# Side-chain replacements in a minibinder against a MerR family regulator

The target was a MerR family transcriptional regulator from Clostridioides difficile.

Target sequence: MEKQYFTTGEFAKLCGISKQTLIFYDKIGIFSPEYKDKNNYRYYSVYQYDTLDILQSLREIGMSLEEIKEYIQNRTPQLCVKMLKEEEKKIREKIKKLRKISSKMQNRINITVEGMSKMNSAEI

Starting binder: MKSKYDKEAIKEAKKKLIILLDVADGFINIFGKDDEWSEEDKKDAKEQLDYISKSLIDLLKELSN

Predicted starting complex, target first:
Amino acid sequence: MEKQYFTTGEFAKLCGISKQTLIFYDKIGIFSPEYKDKNNYRYYSVYQYDTLDILQSLREIGMSLEEIKEYIQNRTPQLCVKMLKEEEKKIREKIKKLRKISSKMQNRINITVEGMSKMNSAEI
Amino acid sequence: MKSKYDKEAIKEAKKKLIILLDVADGFINIFGKDDEWSEEDKKDAKEQLDYISKSLIDLLKELSN
Repeated sequence: MEKQYFTTGEFAKLCGISKQTLIFYDKIGIFSPEYKDKNNYRYYSVYQYDTLDILQSLREIGMSLEEIKEYIQNRTPQLCVKMLKEEEKKIREKIKKLRKISSKMQNRINITVEGMSKMNSAEI
Repeated sequence: MKSKYDKEAIKEAKKKLIILLDVADGFINIFGKDDEWSEEDKKDAKEQLDYISKSLIDLLKELSN
């Protein structure tokens, strides 16, 4: 028999996060169960796994819960494209800064090595 | 010629690029399963996500040189 729905504890185990994290996500509106029964027990579907996986990836790259919440509440193909364009721009700028720092350091090393070679030309 | 400090910063940037590539693939997969959106909107989003993915791969290659 194929399982269609998971309790909070079952879904947390499947996704490798805590039950408290799932409850917290529901309370702040970032990720909610597909439905709640008459006793307010939460039930997640297997189809929600991909969405939670993306959410966790966005957290890992440093997106705030506030930023992720805006995406979830307004998720359209166009918004997802826009968000990734913005993240690509951010990482591109970070890489540009890393290359600028690396060039400065390499120039200092080259100057130091060249100076040392001239002073230590009588090396044995 | 890279110091240990530069190496850690580059490693972190590569990790973020890989995660962003996975997110782009995840978006394509979710939209493909969702009947709420037209096939034209899905196709357009996929094309743009593929373009962004290519840019991310080029950045990853840049950091590997």

All structures and outcomes here came from computation, not from measurement in an assay.

## 1. V23R, L56F, L59N

Binder V23 lay against target L58 and L84, L56 against target E88, and L59 against target R92 and I95. With these replacements, the binder was predicted to fall far short of the starting design. No reliable complex emerged. Burying a charge between the target leucines may have been costly.

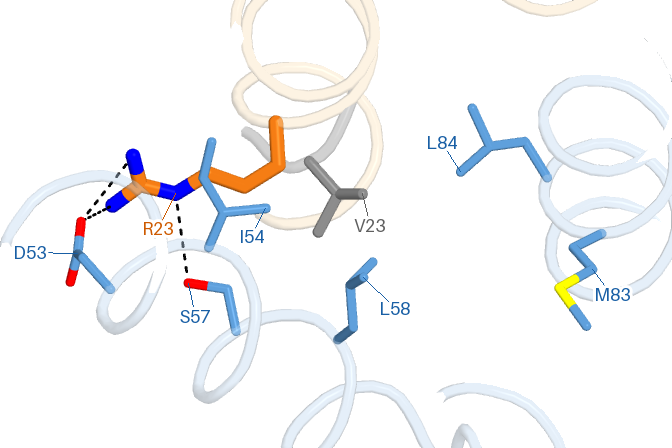
V23R near target L58 and L84, with the old side chain gray, the new one orange and target residues blue. In every panel, a dashed line is a polar contact in that particular model; the text goes by what most predictions agree on, which may be fewer bonds.

## 2. K16I, D22H, A24I

Binder K16 touched target I91 near the like-charged K94, D22 had no steady partner, and A24 grazed target L84. According to the prediction, this variant held the target better, and it became the working design.

I16 kept the contact with target I91, H22 hydrogen-bonded to target D53, and I24 settled against target L84, which binder V23 relinquished. Less repulsion, the new bond and fuller hydrophobic packing could each have helped.

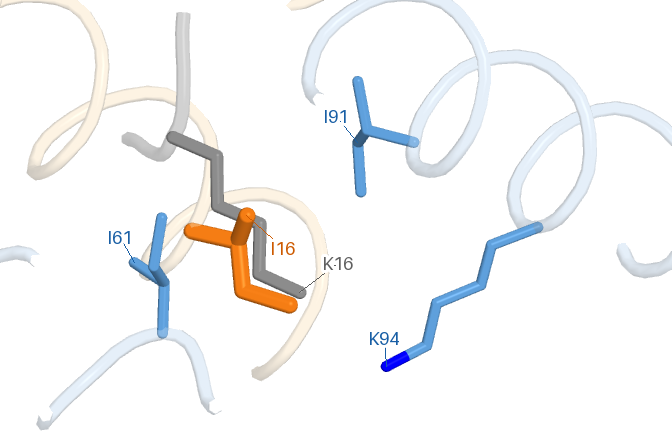
K16I near target I61, I91 and K94.

## 3. M1S, D6I, G26I

Binder M1 had no lasting contact, while D6 and G26 only brushed target I101 and I54, respectively. Predicted affinity increased, and all three replacements were carried forward.

I6 met target I101 and M105, I26 covered target D50, D53 and I54, and S1 stayed free. The added nonpolar surface apparently outweighed the loss of the bonds from binder N29 and K33 to target D50.

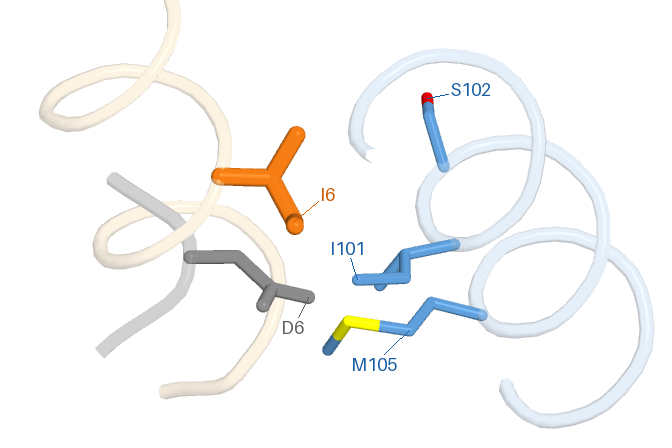
D6I near target I101, S102 and M105.

## 4. V23N, I52L, L59V

Binder V23 touched target L58, I52 spanned target L84, K85 and E88, and L59 met target R92 and I95. These replacements seemed to hurt modelled binding badly and were dropped.

L52 kept the same partners, but N23 traded hydrophobic contact for a hydrogen bond to target S57, and the shorter V59 hardly reached the target. Either loss of packing could have been responsible.

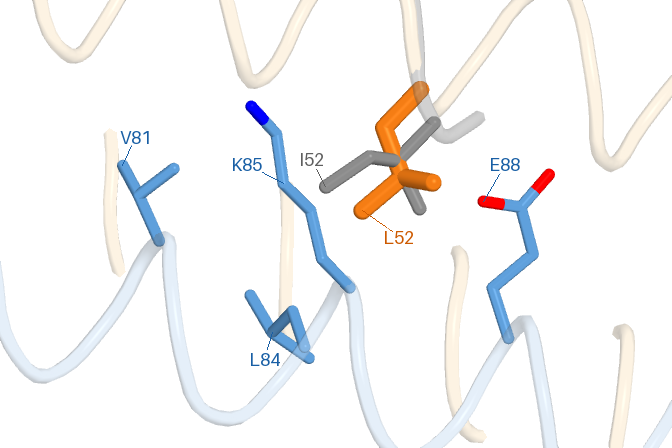
I52L near target L84, K85 and E88.

## 5. I10Q, L20Y, A45E

Binder I10 skimmed target L98, L20 sat against target I61 and E87, and A45 against target P77. Computed target engagement was greatly reduced, so the working design stood. The binder could not be placed reliably, leaving crowding by Y20 or the charge of E45 as conjectures.

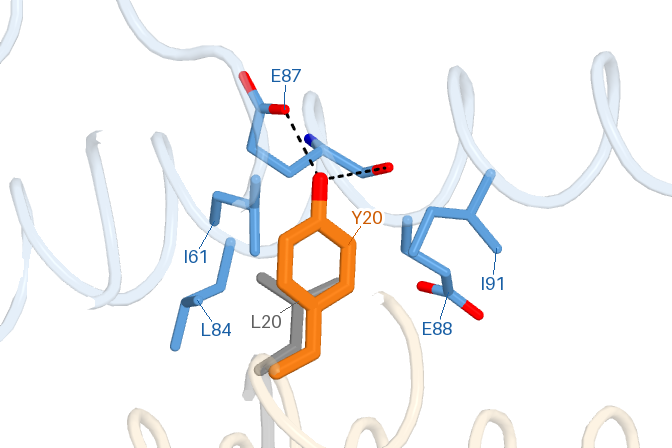
L20Y near target I61, E87 and I91.

## 6. I6M, N29V, L56V

Binder I6 contacted target I101 and M105, N29 grazed target D50, and L56 rested on target E88. The variant was predicted to underperform the working design and was set aside.

M6 additionally reached target L98 and S102, V29 had no steady partner, and V56 nearly lost target E88. Valine's short reach and modest helix propensity may have offset any gain.

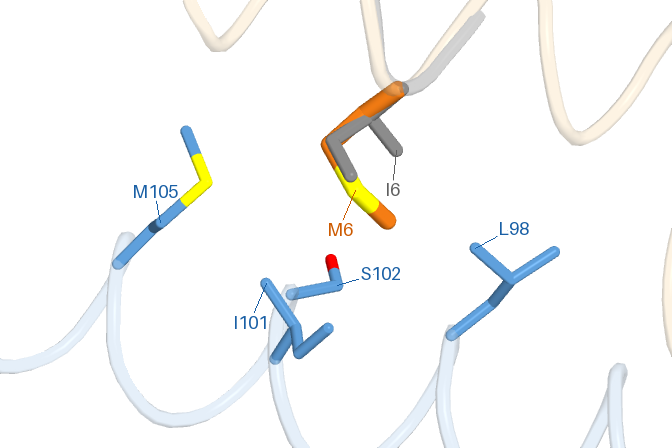
I6M near target L98, I101, S102 and M105.

## 7. I10K, I52V, L59F

Binder I10 brushed target L98, I52 touched target L84, K85 and E88, and L59 met target R92 and I95. The prediction made this variant much worse at holding the target, and it was discarded.

K10 approached the positive target R99, V52 retained only target K85, and F59 exchanged target I95 for I91. Repulsion and lost packing were both plausible causes.

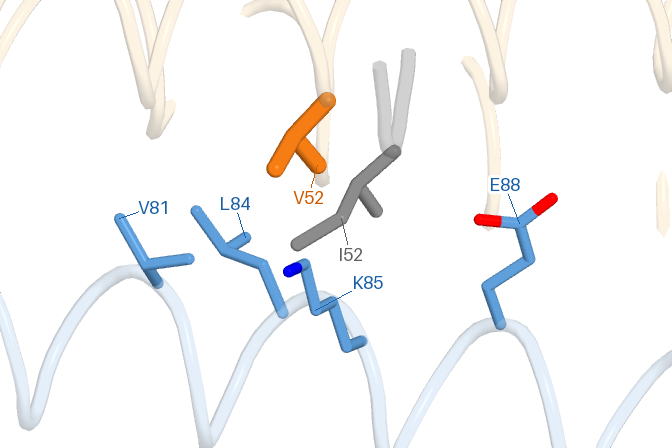
I52V near target L84, K85 and E88.

## 8. K2Q, S3V, L17M

Binder K2 and S3 skimmed target M105, and L17 lay against target I91 and I95. Predicted affinity was roughly maintained, and the working design stayed. Q2 and V3 closed onto target M105 while M17 kept leucine's partners, suggesting that extra contact at the binder's tip was worth little.

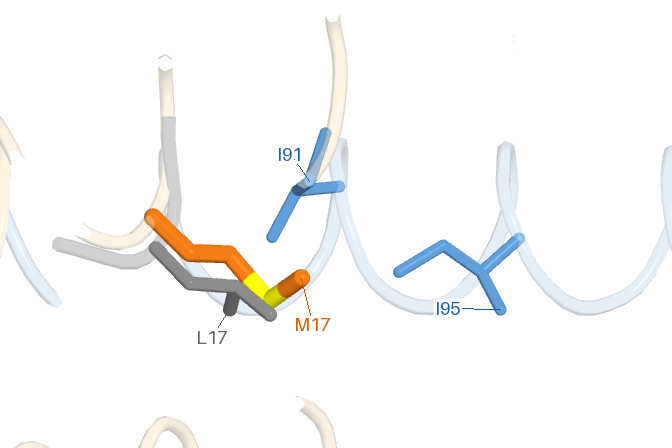
L17M near target I91 and I95.

## 9. I24L, F31Y, L59V

Binder I24 touched target L84, F31 covered target T76, P77 and C80, and L59 met target R92 and I95. Modelled binding suffered greatly, and nothing was kept.

L24 held its contact, but Y31 lost target T76 and V59 lost target R92. A second large drop involving L59V cast suspicion on it, though tyrosine's hydroxyl may also have fitted poorly.

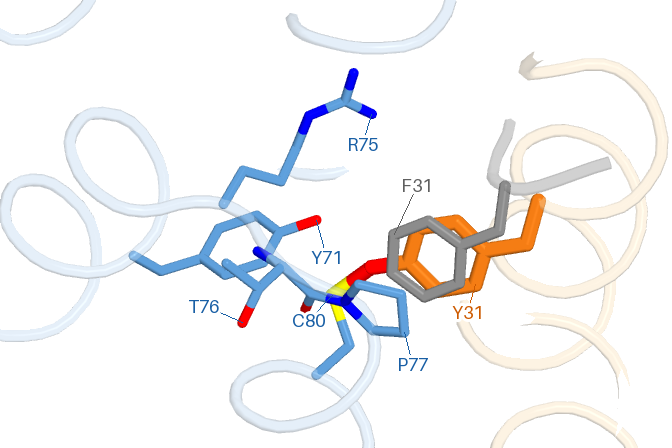
F31Y near target T76, P77 and C80.

## 10. E12Y, I30V, Q48M

Binder E12 grazed target K94, and I30 grazed target D50, I54 and R75. Binder Q48 touched target V81 and hydrogen-bonded to K85. Predicted engagement fell sharply, and the variant was dropped. No dependable arrangement was available to explain this, although methionine could not have reproduced glutamine's hydrogen bond.

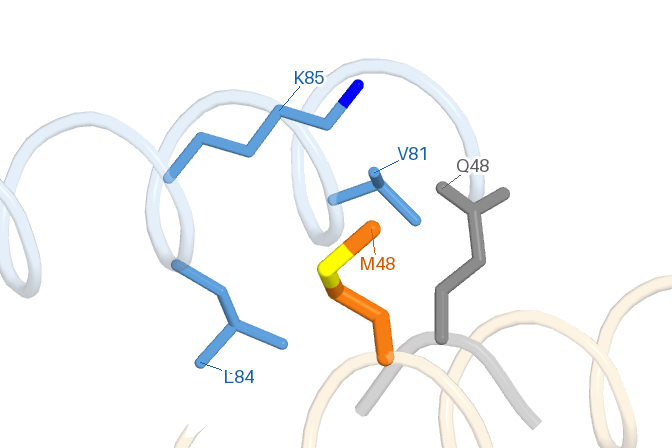
Q48M near target V81, L84 and K85.

## 11. H22F, F27W, I30V, F31M

Binder H22 bonded to target D53, F27 contacted target I54, C80, M83 and L84, I30 made glancing contacts, and F31 covered target T76, P77 and C80. With these replacements, the binder was expected to trail the working design by far, and none was retained.

F22 lost the hydrogen bond, W27 shifted toward target T76 and bonded to Y71, V30 met target D50, and M31 kept only target P77. The new contacts probably failed to repay the lost bond and hydrophobic burial.

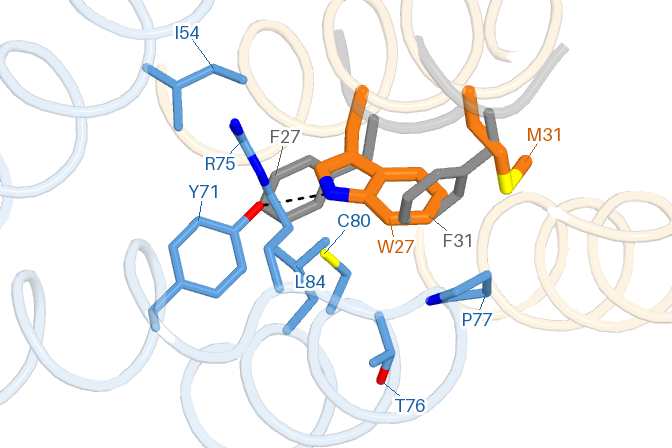
F27W and F31M near target I54, Y71, T76, P77 and C80.

## 12. E12R, D41E, L63F

Binder E12 brushed target K94, D41 brushed target P77 and Q78, and L63 rested on target I95. By prediction, the variant held the target about equally well, and it was not adopted. R12 bonded to the backbone of target E60, E41 remained marginal, and F63 kept target I95. These peripheral sites seemed tolerant.

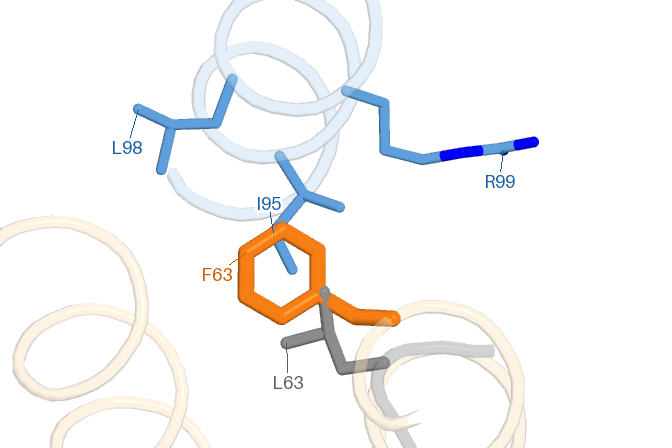
L63F near target I95, L98 and R99.

## 13. K2L, S3Q, I6S, A45Y

Binder K2 and S3 skimmed target M105, I6 contacted target I101 and M105, and A45 touched target P77. Computed affinity held about level, leaving the working design unchanged.

L2 gained target M105 and Y45 kept target P77, while S6 almost disengaged. This hinted that G26I had mattered more than D6I in variant 3, unless the other replacements here compensated.

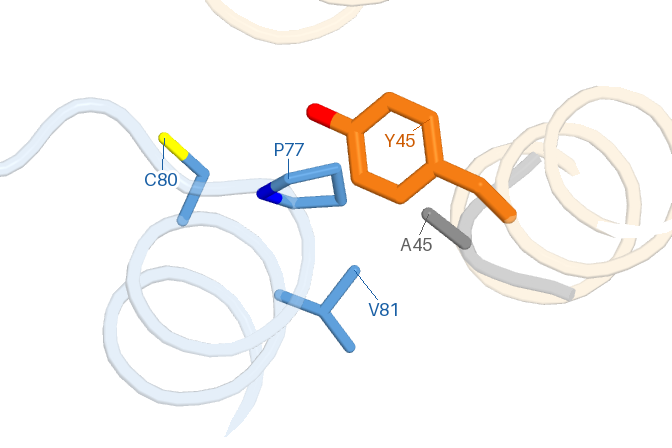
A45Y near target P77, C80 and V81.

## 14. K15R, F27L, D41V, S55T

Binder K15 formed a salt bridge with target E60, and F27 contacted target I54, C80, M83 and L84. Binder D41 grazed target P77 and Q78, and S55 hydrogen-bonded to target E88 and R92. The replacements seemed to help predicted binding, and all entered the working design.

R15 preserved the salt bridge, and V41 settled onto target P77. L27 kept only target I54 and C80, and T55 touched target E88 without either hydrogen bond. A nonpolar neighbor for the proline may have helped, but the contacts did not fully explain the gain.

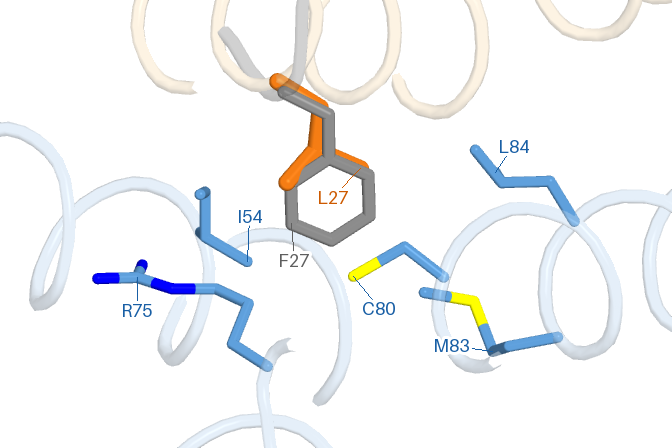
F27L near target I54, C80, M83 and L84.

## 15. A13L, L17I, H22D, E62I

Binder A13 skimmed target I91, I95 and L98, and L17 lay against the first two. Binder H22 bonded to target D53, and E62 paired with target R99. Modelled engagement was far lower, and the variant was discarded.

No trustworthy complex resulted. Possible causes included crowding by L13, repulsion between D22 and target D53, and removal of the salt bridge.

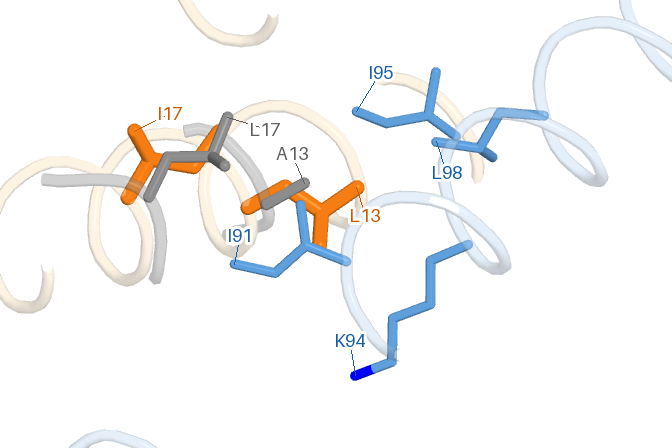
A13L and L17I near target I91, I95 and L98.

## 16. R15K, L49Y, L59M

Binder R15 paired with target E60, L49 touched target V81 and L84, and L59 met target R92 and I95. The variant was predicted to roughly match the working design and was not adopted.

K15 kept the salt bridge, Y49 added a bond to the backbone of target P77, and M59 retained both partners while reaching target E88 and I91. Flexible methionine apparently stood in for leucine.

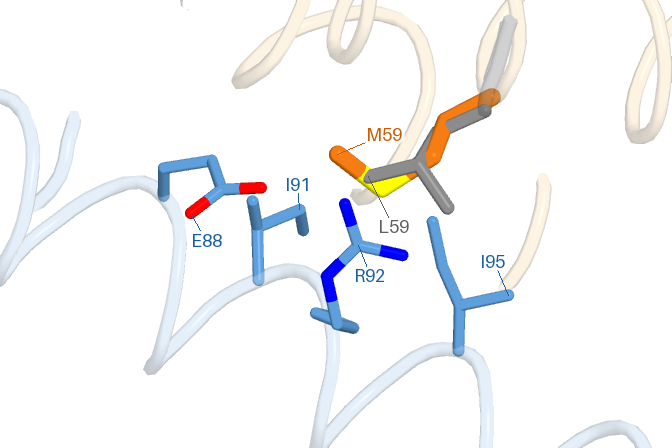
L59M near target E88, I91, R92 and I95.

## The final design and what the target favored

Variant 14 was best overall, with predicted binding far better than at the start. It carried M1S, D6I, K15R, K16I, D22H, A24I, G26I, F27L, D41V and S55T.

Final binder: SKSKYIKEAIKEAKRILIILLHVIDILINIFGKDDEWSEEVKKDAKEQLDYISKTLIDLLKELSN

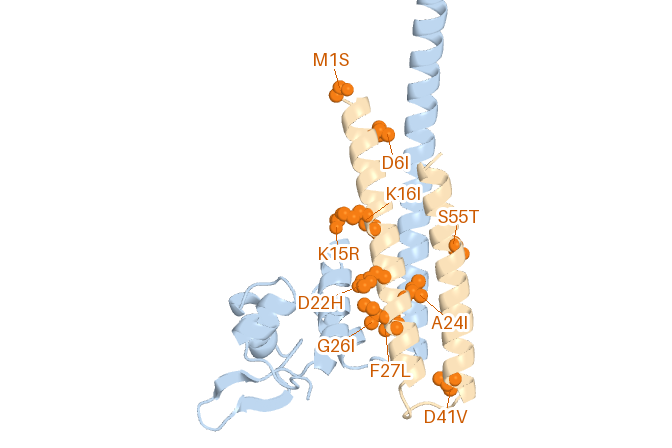
The final complex, with the target pale blue, the binder pale orange and side chains differing from the start as orange spheres.

The predictions favored two helices presenting a long hydrophobic face. Aliphatic binder residues at 16, 17, 19, 20, 23, 24, 26 and 27 covered target I54, L58, I61, L84 and I91. Binder L49, I52, L56 and leucine or methionine at 59 followed the target helix from V81 to I95, while binder F31, W37 and V41 surrounded target P77. Polar partners completed the interface: H22 for target D53, Q48 for target K85, E62 for target R99, and a positive side chain at 15 for target E60.

The predictions disfavored variants with polar residues at binder position 23, valine at 52, 56 or 59, tyrosine at 20, replacement of F31, or loss of the polar pairings at 22, 48 and 62. Because replacements always came in groups, each single-position preference remained an inference.